The target was a Tlde1 domain-containing protein. Its site combined a stretch of beta strands with a neighbouring helical surface, and the binder was a nanobody.

Target sequence: MYLCHSFLKNMDFLYEQRSGNFYLADIEDGRALVACGYSGKGQSRNNPVHQDRQALGPLPCGVWRIHPAITHKRLGPIAIPLTQTKGETFGRSAFYIHGDNSRGDYSASSGCIILPRDVRTFVSRSGIGTLTVVPG

Starting nanobody: QVQLQESGGGLVQPGGSLRLSCAASGFTFSSYYMSWVRQAPGEGREWVSTINADGSRKYYADSVKGRFTIARDNVKNTLYLLMDSLKSDDTAVYYCARIRFDRIPRIYWGQGTQVTVSS

Modelled complex:
């Protein structure tokens, strides 16, 4: 029996580093933006050229496995661990999708993707296990 | 059953305006993110705009920022796209889309309404 490939092939999450756009994608039916987030810090925030910069660059391009959400001691509720399955991490580690801080000043990420709580809740409940990151 | 019915398309000259509507039924409209997506002849579907469930967050493709406005009326279960400063590149069939956020994610599409921008 075919693994559920046809179901999984039709739906994926997609994050664009430059724009911060986070999409739900159906390869046959197109894609729809779900949120605009950010990844990385300072001048390296959302900057694909800086994706190799430890603790500064955006979450690196590639294909990532989405793991079950946790409540993280430092990152807060609904932190979603990510592990890369295709691409290069440049020796960087500890990748998540997590929430913003209360300042709202783009300072919550050292390389994780920042998304709103309702979007992170959706990601964790969706059954979609794959995130593709591209420069945008 | 989920139904999305777009209306308000038509023929308009460059620089003109149109308002698209999408009547929604068969689901709790106010609980869902809604989007507009368009498809020009011979092209794939292009995302245009998204609005979250309560309307507090709105997003636009770069190609339409400043010209298009997404809105929703959760009492009338209707999604809107206000299109100003229309260009020939905006010619497309416009689809209302509901993003299913439950156990099996899926994008539900309406039937589409044609917008033609032509001198």
């Amino acid at each position: 029996m075919y693994l559920c490939h046809s179901f999984l092939k039709n739906m994926d999450f997609l994050y664009e580093q430059r724009s911060g756009n986070f999409y739900l994608a159906d390869i046959e039916d197109g894609r729809a933006l779900v949120a605009c987030g950010y990844s990385g810090k300072g001048q390296s925030r959302n900057n694909p050229v800086h994706q190799d910069r430890q603790a500064l660059g955006p979450l690196p391009c590639g294909v990532w496995r989405i793991h079950p959400a946790i409540t993280h001691k430092r990152l807060g509720p609904i932190a979603i661990p990510l592990t890369q399955t295709k691409g290069e991490t440049f020796g960087r580690s500890a990748f998540y999708i997590h929430g913003d801080n209360s300042r709202g000043d783009y300072s919550a990420s050292s390389g994780c993707i920042i998304l709103p709580r309702d979007v992170r809740t959706f990601v964790s409940r969706s059954g979609i296990g794959t995130l593709t990151v591209v420069p945008g | 059953q989920v139904q999305l019915q777009e209306s308000g398309g038509g023929l308009v000259q460059p620089g003109g305006s149109l308002r698209l509507s999408c009547a929604a039924s068969g689901f709790t409209f106010s609980s869902y993110y809604m989007s507009w997506v368009r498809q020009a002849p011979g092209e794939g579907r292009e995302w245009v705009s998204t609005i979250n469930a309560d309307g507090s967050r709105k997003y636009y493709a770069d190609s339409v920022k400043g010209r298009f406005t997404i809105a929703r009326d959760n009492v009338k279960n209707t999604l809107y796209l206000l299109m100003d400063s229309l260009k020939s590149d905006d010619t497309a069939v416009y689809y209302c889309a509901r993003i299913r956020f439950d156990r099996i994610p899926r994008i539900y599409w309406g039937q589409g309404t044609q917008v033609t921008v032509s001198s």

Numbering runs sequentially along each chain rather than by an antibody scheme. The target's strands presented L24 and A32 through C36, while its helical surface presented D118, F122, R125 and S126. All structures and binding outcomes here were computed, not measured.

The first step changed R to D at position 100 in the nanobody's CDR3, where arginine only grazed target F122. This was predicted to be highly beneficial for binding, and the variant became the working design. Aspartate also just grazed F122, and binder I104 stopped packing against target F7, so the contacts did not explain the gain. Less positive charge near the target's arginines may have helped.

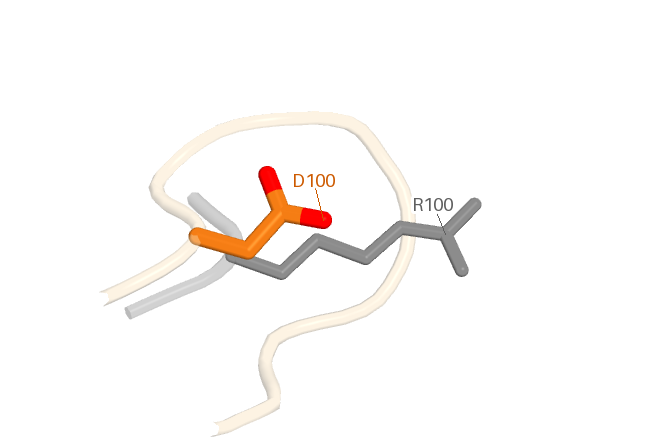
R to D at position 100, with the old side chain gray and the new one orange; target residues, blue in close-ups, are too distant to appear here. Dashes in these pictures mark polar contacts in a single prediction; the text follows the consensus of the predictions, so the two can differ.

Next came F to M at position 101 and P to N at position 105, both in CDR3. The phenylalanine had rested against target V34 and F122, and the proline against target L24, F122, S126 and I128. The pair was likely a major setback and was dropped. Methionine kept only F122, while asparagine gained a hydrogen bond to the S126 backbone but lost L24 and F122. One polar bond probably could not repay the lost hydrophobic packing.

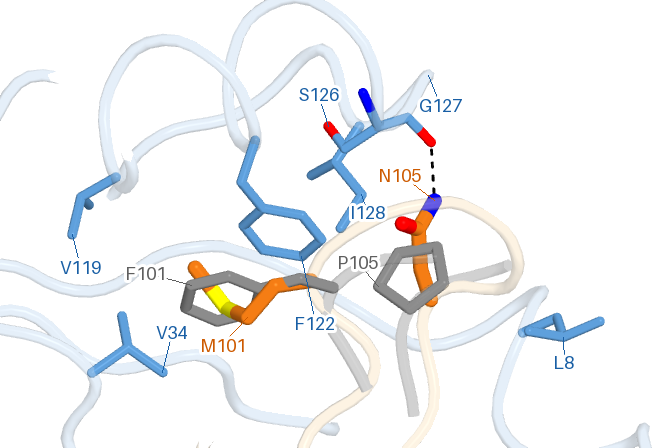
F to M at position 101 and P to N at position 105, near target V34, F122, S126 and I128.

The third step combined Y to F at position 33 in CDR1 with I to W at position 107 in CDR3. The tyrosine had touched target V34 and hydrogen-bonded to D118; the isoleucine had met target L24 and R31. Predicted affinity fell sharply, and the working design stayed. The variant could not be placed reliably. Tryptophan may have crowded the strands, though its effect was inseparable from that of the missing hydroxyl.

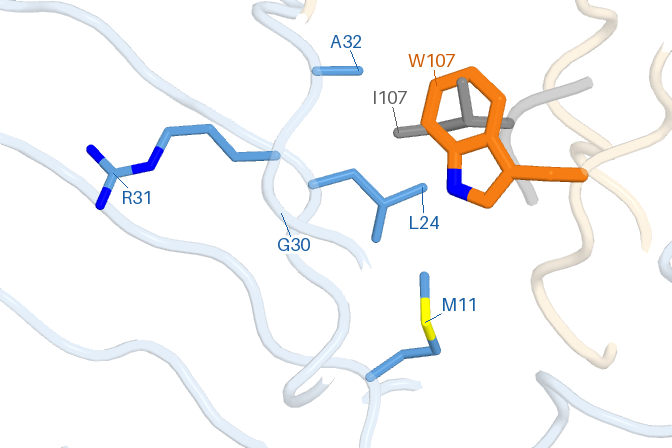
I to W at position 107, beside target M11, L24 and R31.

Then came I to E at position 99, a CDR3 residue lying against target A32 and V34. Against the working design, this variant lost heavily on predicted affinity. No dependable binding mode emerged, plausibly because a carboxylate is costly to bury against two nonpolar side chains.

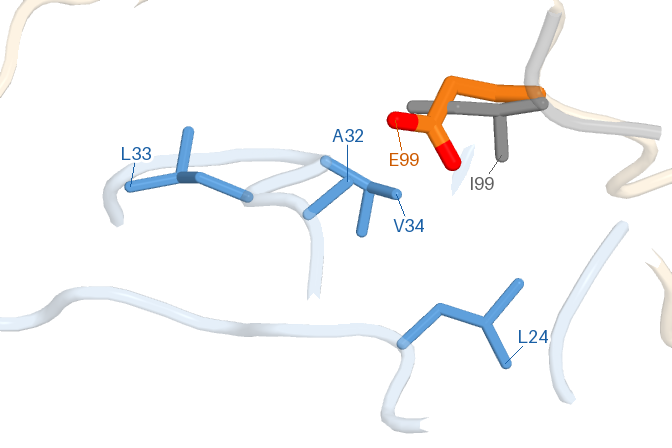
I to E at position 99, overlaid on the earlier design's pose near target A32 and V34.

The fifth step made I to L at position 99 and F to I at position 101. The old residues had shared target V34, with the first also touching A32 and the second F122. The result was a predicted gain in binding, and both substitutions entered the working design. Leucine retained only A32, isoleucine kept V34 and F122, and binder Y33 lost its packing against target D118. With no added contacts, a better fit of hydrophobic shapes seemed the likeliest reason.

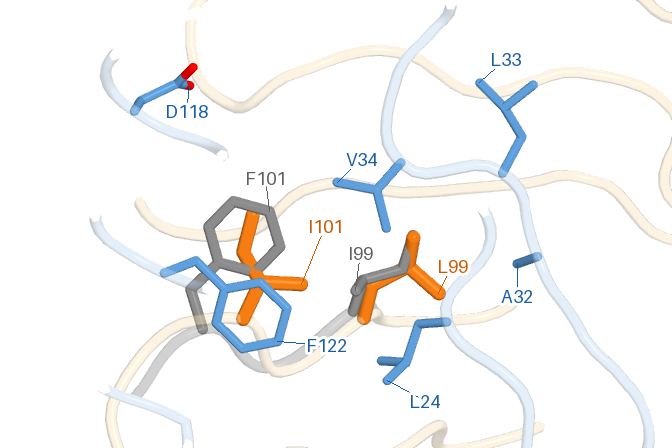
I to L at position 99 and F to I at position 101, with target A32, V34 and F122.

Y to F at position 33 was then paired with R to D at position 103 in CDR3. The tyrosine still touched target V34 and hydrogen-bonded to D118, whereas the arginine merely brushed target R125 and S126. The modelled interface became weaker, and neither was kept. Phenylalanine lay against target V34, D118 and V119, binder N52 picked up a hydrogen bond to D118, and the aspartate found no stable partner. Binder W47 lost target Y23, and binder P105 lost target L24 and F122, suggesting a less snug seating overall.

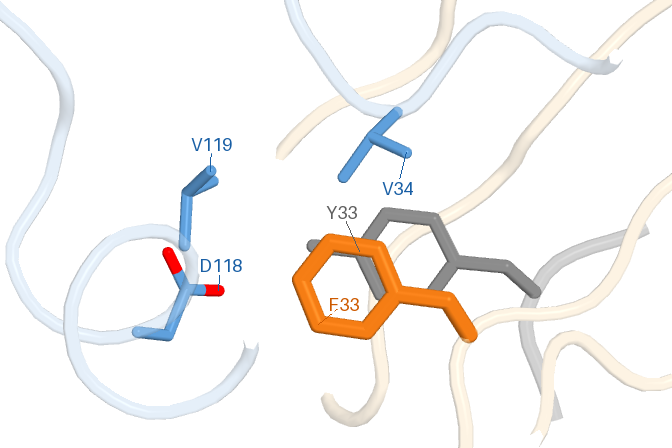
Y to F at position 33, facing target V34, D118 and V119.

The seventh step changed I to Q at position 104, a CDR3 residue that skimmed target F7. This was predicted to be neutral for binding, and isoleucine stayed. Glutamine made no lasting contact, consistent with a position at the edge of the interface.

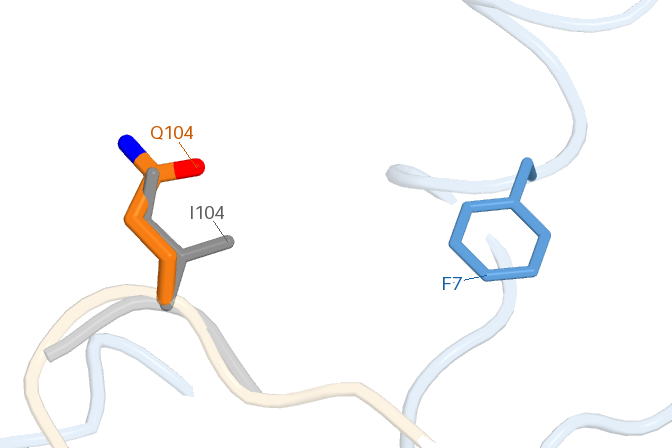
I to Q at position 104, near target F7.

Three CDR3 substitutions followed: D to Q at position 102, P to T at position 105 and I to F at position 107. The aspartate had formed a salt bridge with target R125, the proline had sat among target L24, F122, S126 and I128, and the isoleucine had met target M11, L24 and R31. The combination was likely a severe setback and was discarded. It gave no trustworthy complex. Lost charge pairing, a looser loop or aromatic bulk could each have contributed.

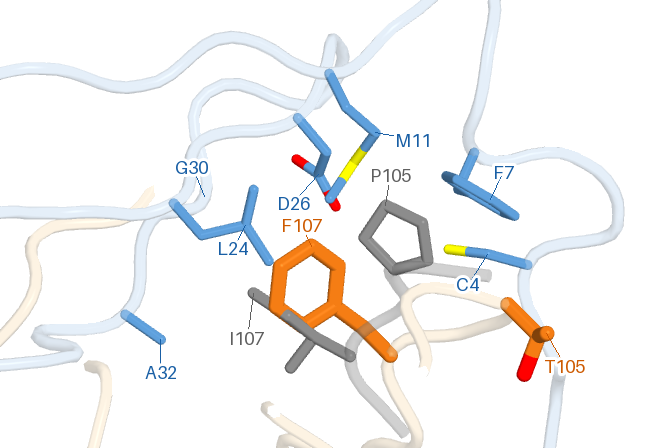
P to T at position 105 and I to F at position 107, with target F7, M11, L24 and D26.

The ninth step made L to R at position 99 and D to Y at position 100. Leucine had contacted target A32, while aspartate only approached target L24 and F122. Computed affinity dropped steeply, so the working design stood. The binding geometry was uncertain, but the result echoed the glutamate at 99: charge probably suited that nonpolar patch poorly, although the tyrosine may also have mattered.

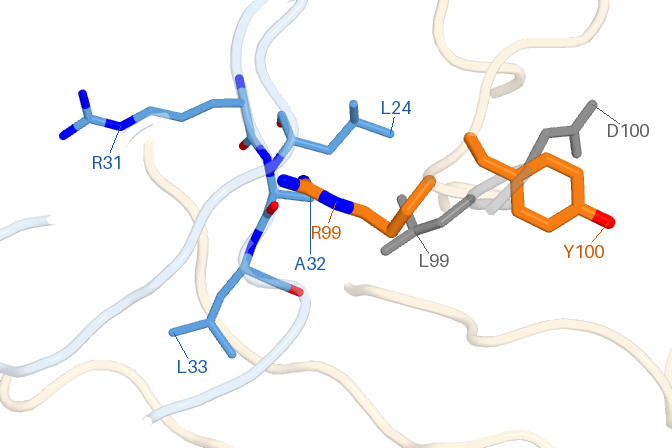
L to R at position 99 and D to Y at position 100, overlaid on the earlier pose beside target L24, R31 and A32.

The next step combined T to H at position 50 and Y to G at position 59, both in CDR2, with I to H at position 101. Threonine had hydrogen-bonded to the backbone of target L33, tyrosine had covered target L33, A35 and C36, and isoleucine had touched target V34 and F122. The variant lost to the working design by a wide margin in predicted affinity. No reliable pose resulted, perhaps because glycine removed a broad packing surface while the histidines altered both shape and polarity.

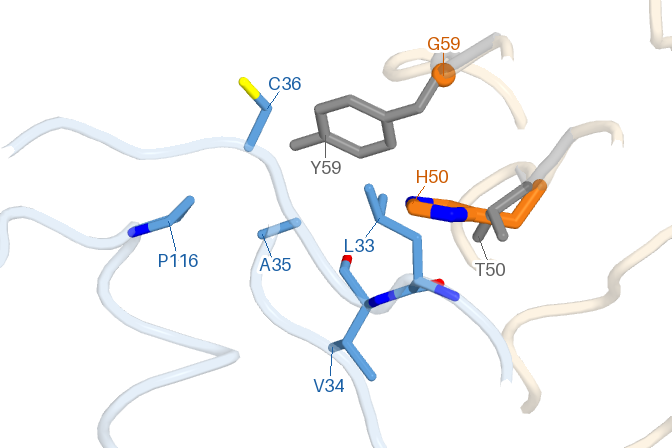
T to H at position 50 and Y to G at position 59, overlaid on the earlier pose along target L33 through C36.

The eleventh step made I to F at position 101 alone, where isoleucine touched target V34 and F122. The result was a predicted loss in binding, so isoleucine stayed. Phenylalanine reached the same residues, but binder P105 lost target L24 and F122, as though the larger ring had displaced the loop. This supported a contribution from isoleucine in the fifth step.

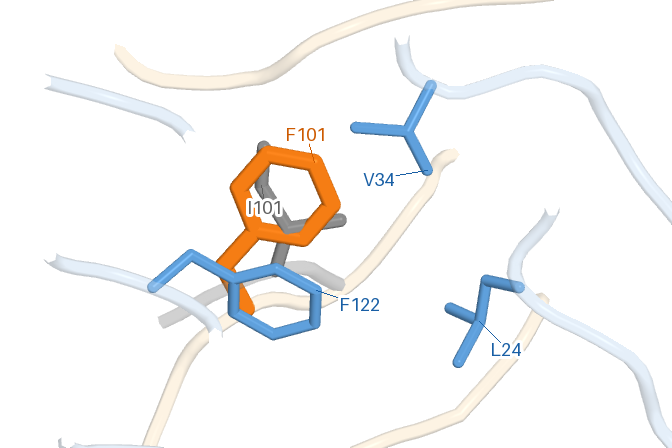
I to F at position 101, among target L24, V34 and F122.

R to I at position 57 in CDR2 then accompanied D to Y at position 100. Arginine had lain against target P116 and formed a salt bridge with D118; aspartate had only grazed target L24 and F122. The interface was predicted to become much weaker, and the pair was dropped. Without a credible complex, the missing salt bridge was only a suspect, particularly as tyrosine at 100 had already appeared in another poor variant.

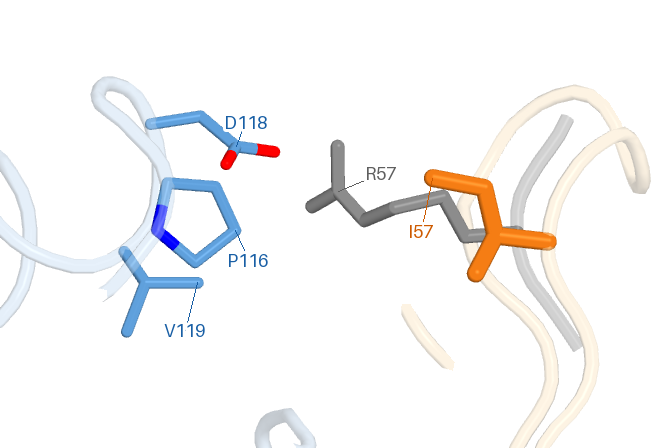
R to I at position 57, near target P116, D118 and V119.

The thirteenth step combined R to S at position 57, I to F at position 101 and R to D at position 103. The old residues had, respectively, paired with target D118, contacted target V34 and F122, and brushed target R125 and S126. The set was predicted to be strongly detrimental to binding and was not kept. Its placement was unresolved, but losing the charge at 57 may have compounded the cost of phenylalanine.

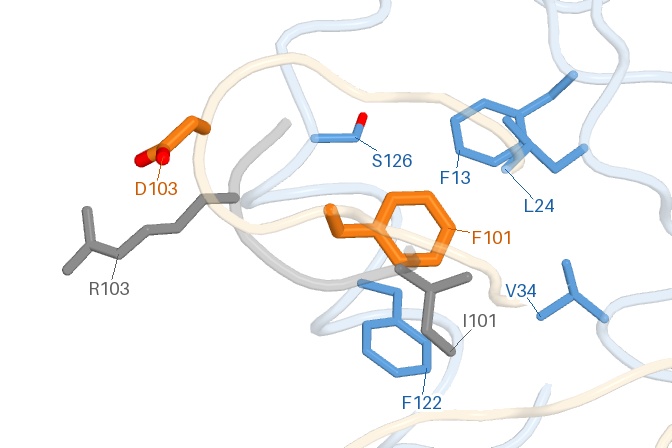
I to F at position 101 and R to D at position 103, with target V34, F122 and S126.

Then came R to K at position 57, R to D at position 103 and I to R at position 104. Binder R57 had engaged target P116 and D118, while the other two lightly touched target R125 and S126, and F7, respectively. This was likely an improvement, and all three joined the working design. Lysine only grazed D118, aspartate stayed near R125 and S126, and the new arginine had no steady partner. Binder Y33 also lost its hydrogen bond to D118. The contacts did not explain the gain, and no single substitution could be credited.

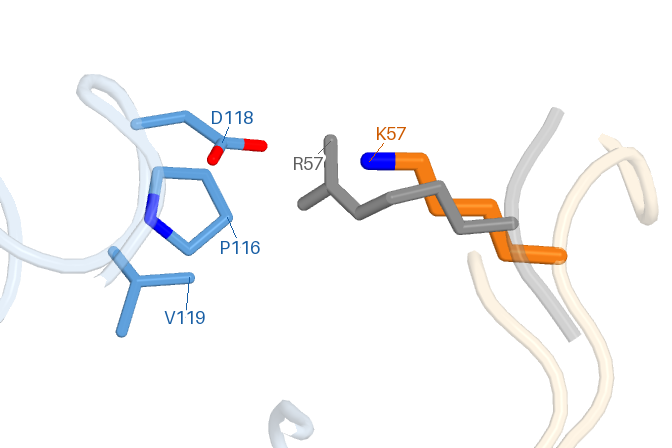
R to K at position 57, beside target P116, D118 and V119.

The fifteenth step made S to T at position 35 in CDR1, T to I at position 50 and D to E at position 103. Serine had skimmed target A32, threonine had bonded to the target's L33 backbone, and aspartate had brushed target R125 and S126. Expected affinity fell far below that of the working design. No convincing arrangement emerged, but isoleucine lacks threonine's hydroxyl, which offered a plausible cause shared with the earlier histidine at 50.

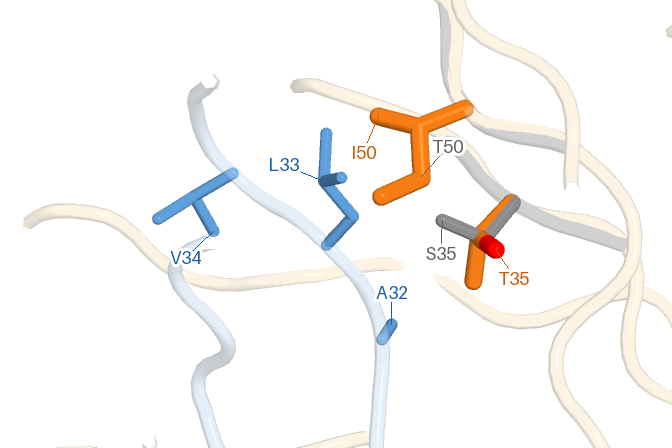
S to T at position 35 and T to I at position 50, overlaid on the earlier pose by target A32, L33 and V34.

S to D at position 31 in CDR1 was next paired with I to F at position 101. Serine had no stable target contact, and isoleucine now rested on target F122. The variant lost badly on predicted affinity and was set aside. Aspartate remained unengaged and phenylalanine added target V34; binder Y33 regained its bond to target D118, and binder I107 reached target R31. Yet binder P105 again lost target L24, hinting that its seating mattered more than the extra contacts, though the new charge could also have hurt.

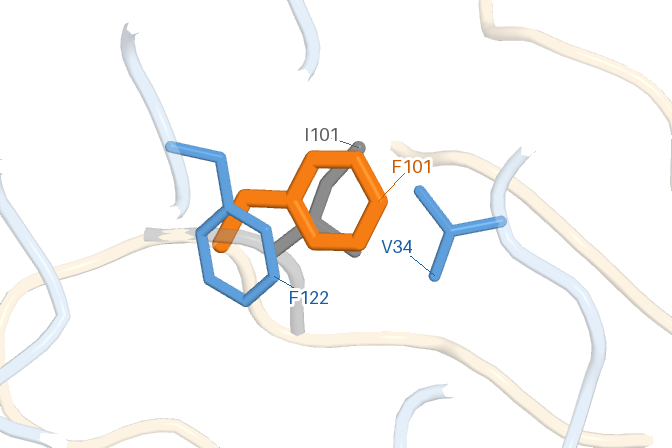
I to F at position 101, against target V34 and F122.

The seventeenth step changed D to N at position 102, which by then only brushed target F122, R125 and S126. Predicted binding was on a par with the working design, which was retained. Asparagine still grazed F122 and S126 but not R125, suggesting that the charge mattered little in this background.

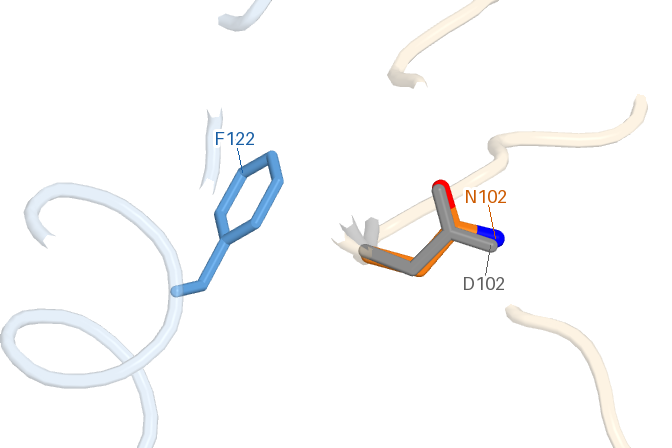
D to N at position 102, near target F122.

The best design overall came from the fourteenth step, with a confidently modelled interface and far better predicted binding than the start. It differed from the start by K57, L99, D100, I101, D103 and R104.

Final nanobody: QVQLQESGGGLVQPGGSLRLSCAASGFTFSSYYMSWVRQAPGEGREWVSTINADGSKKYYADSVKGRFTIARDNVKNTLYLLMDSLKSDDTAVYYCARLDIDDRPRIYWGQGTQVTVSS

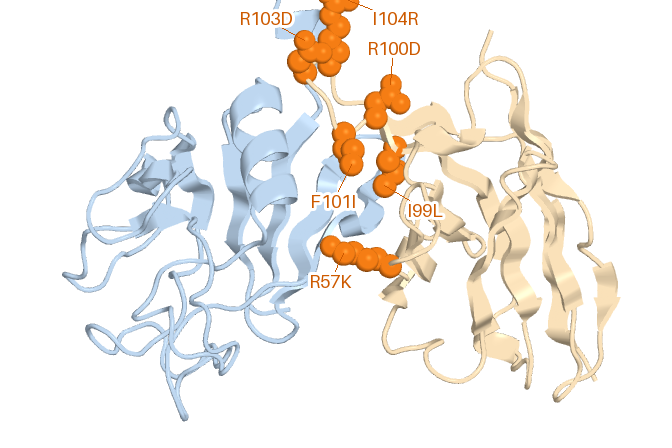
The whole final complex, with the target pale blue, the binder pale orange and the side chains that differ from the start as orange spheres.

For this target, the predictions favored a largely hydrophobic interface. Along the strands, the binder's framework W47 covered target Y23, A32 and L33, and its W109 met target D29 and G30. Binder T50 supplied a small hydrogen-bonding side chain to the target's L33 backbone, with the aromatic Y59 alongside. In CDR3, aliphatic residues at 99, 101 and 107 suited target A32, F122 and the M11 and L24 patch, respectively, while proline at 105 spanned strand and helix.

Around that core, the predictions favored aspartate over arginine at binder position 100 and, less certainly, a positive residue at 57 near target D118; positions 102 and 104 tolerated neutral amides. They argued most directly against glutamate at 99 and phenylalanine at 101. Arginine at 99, aromatics at 100 or 107, and replacements of Y33, T50, Y59 or P105 also looked best avoided, although these were tested only alongside other substitutions.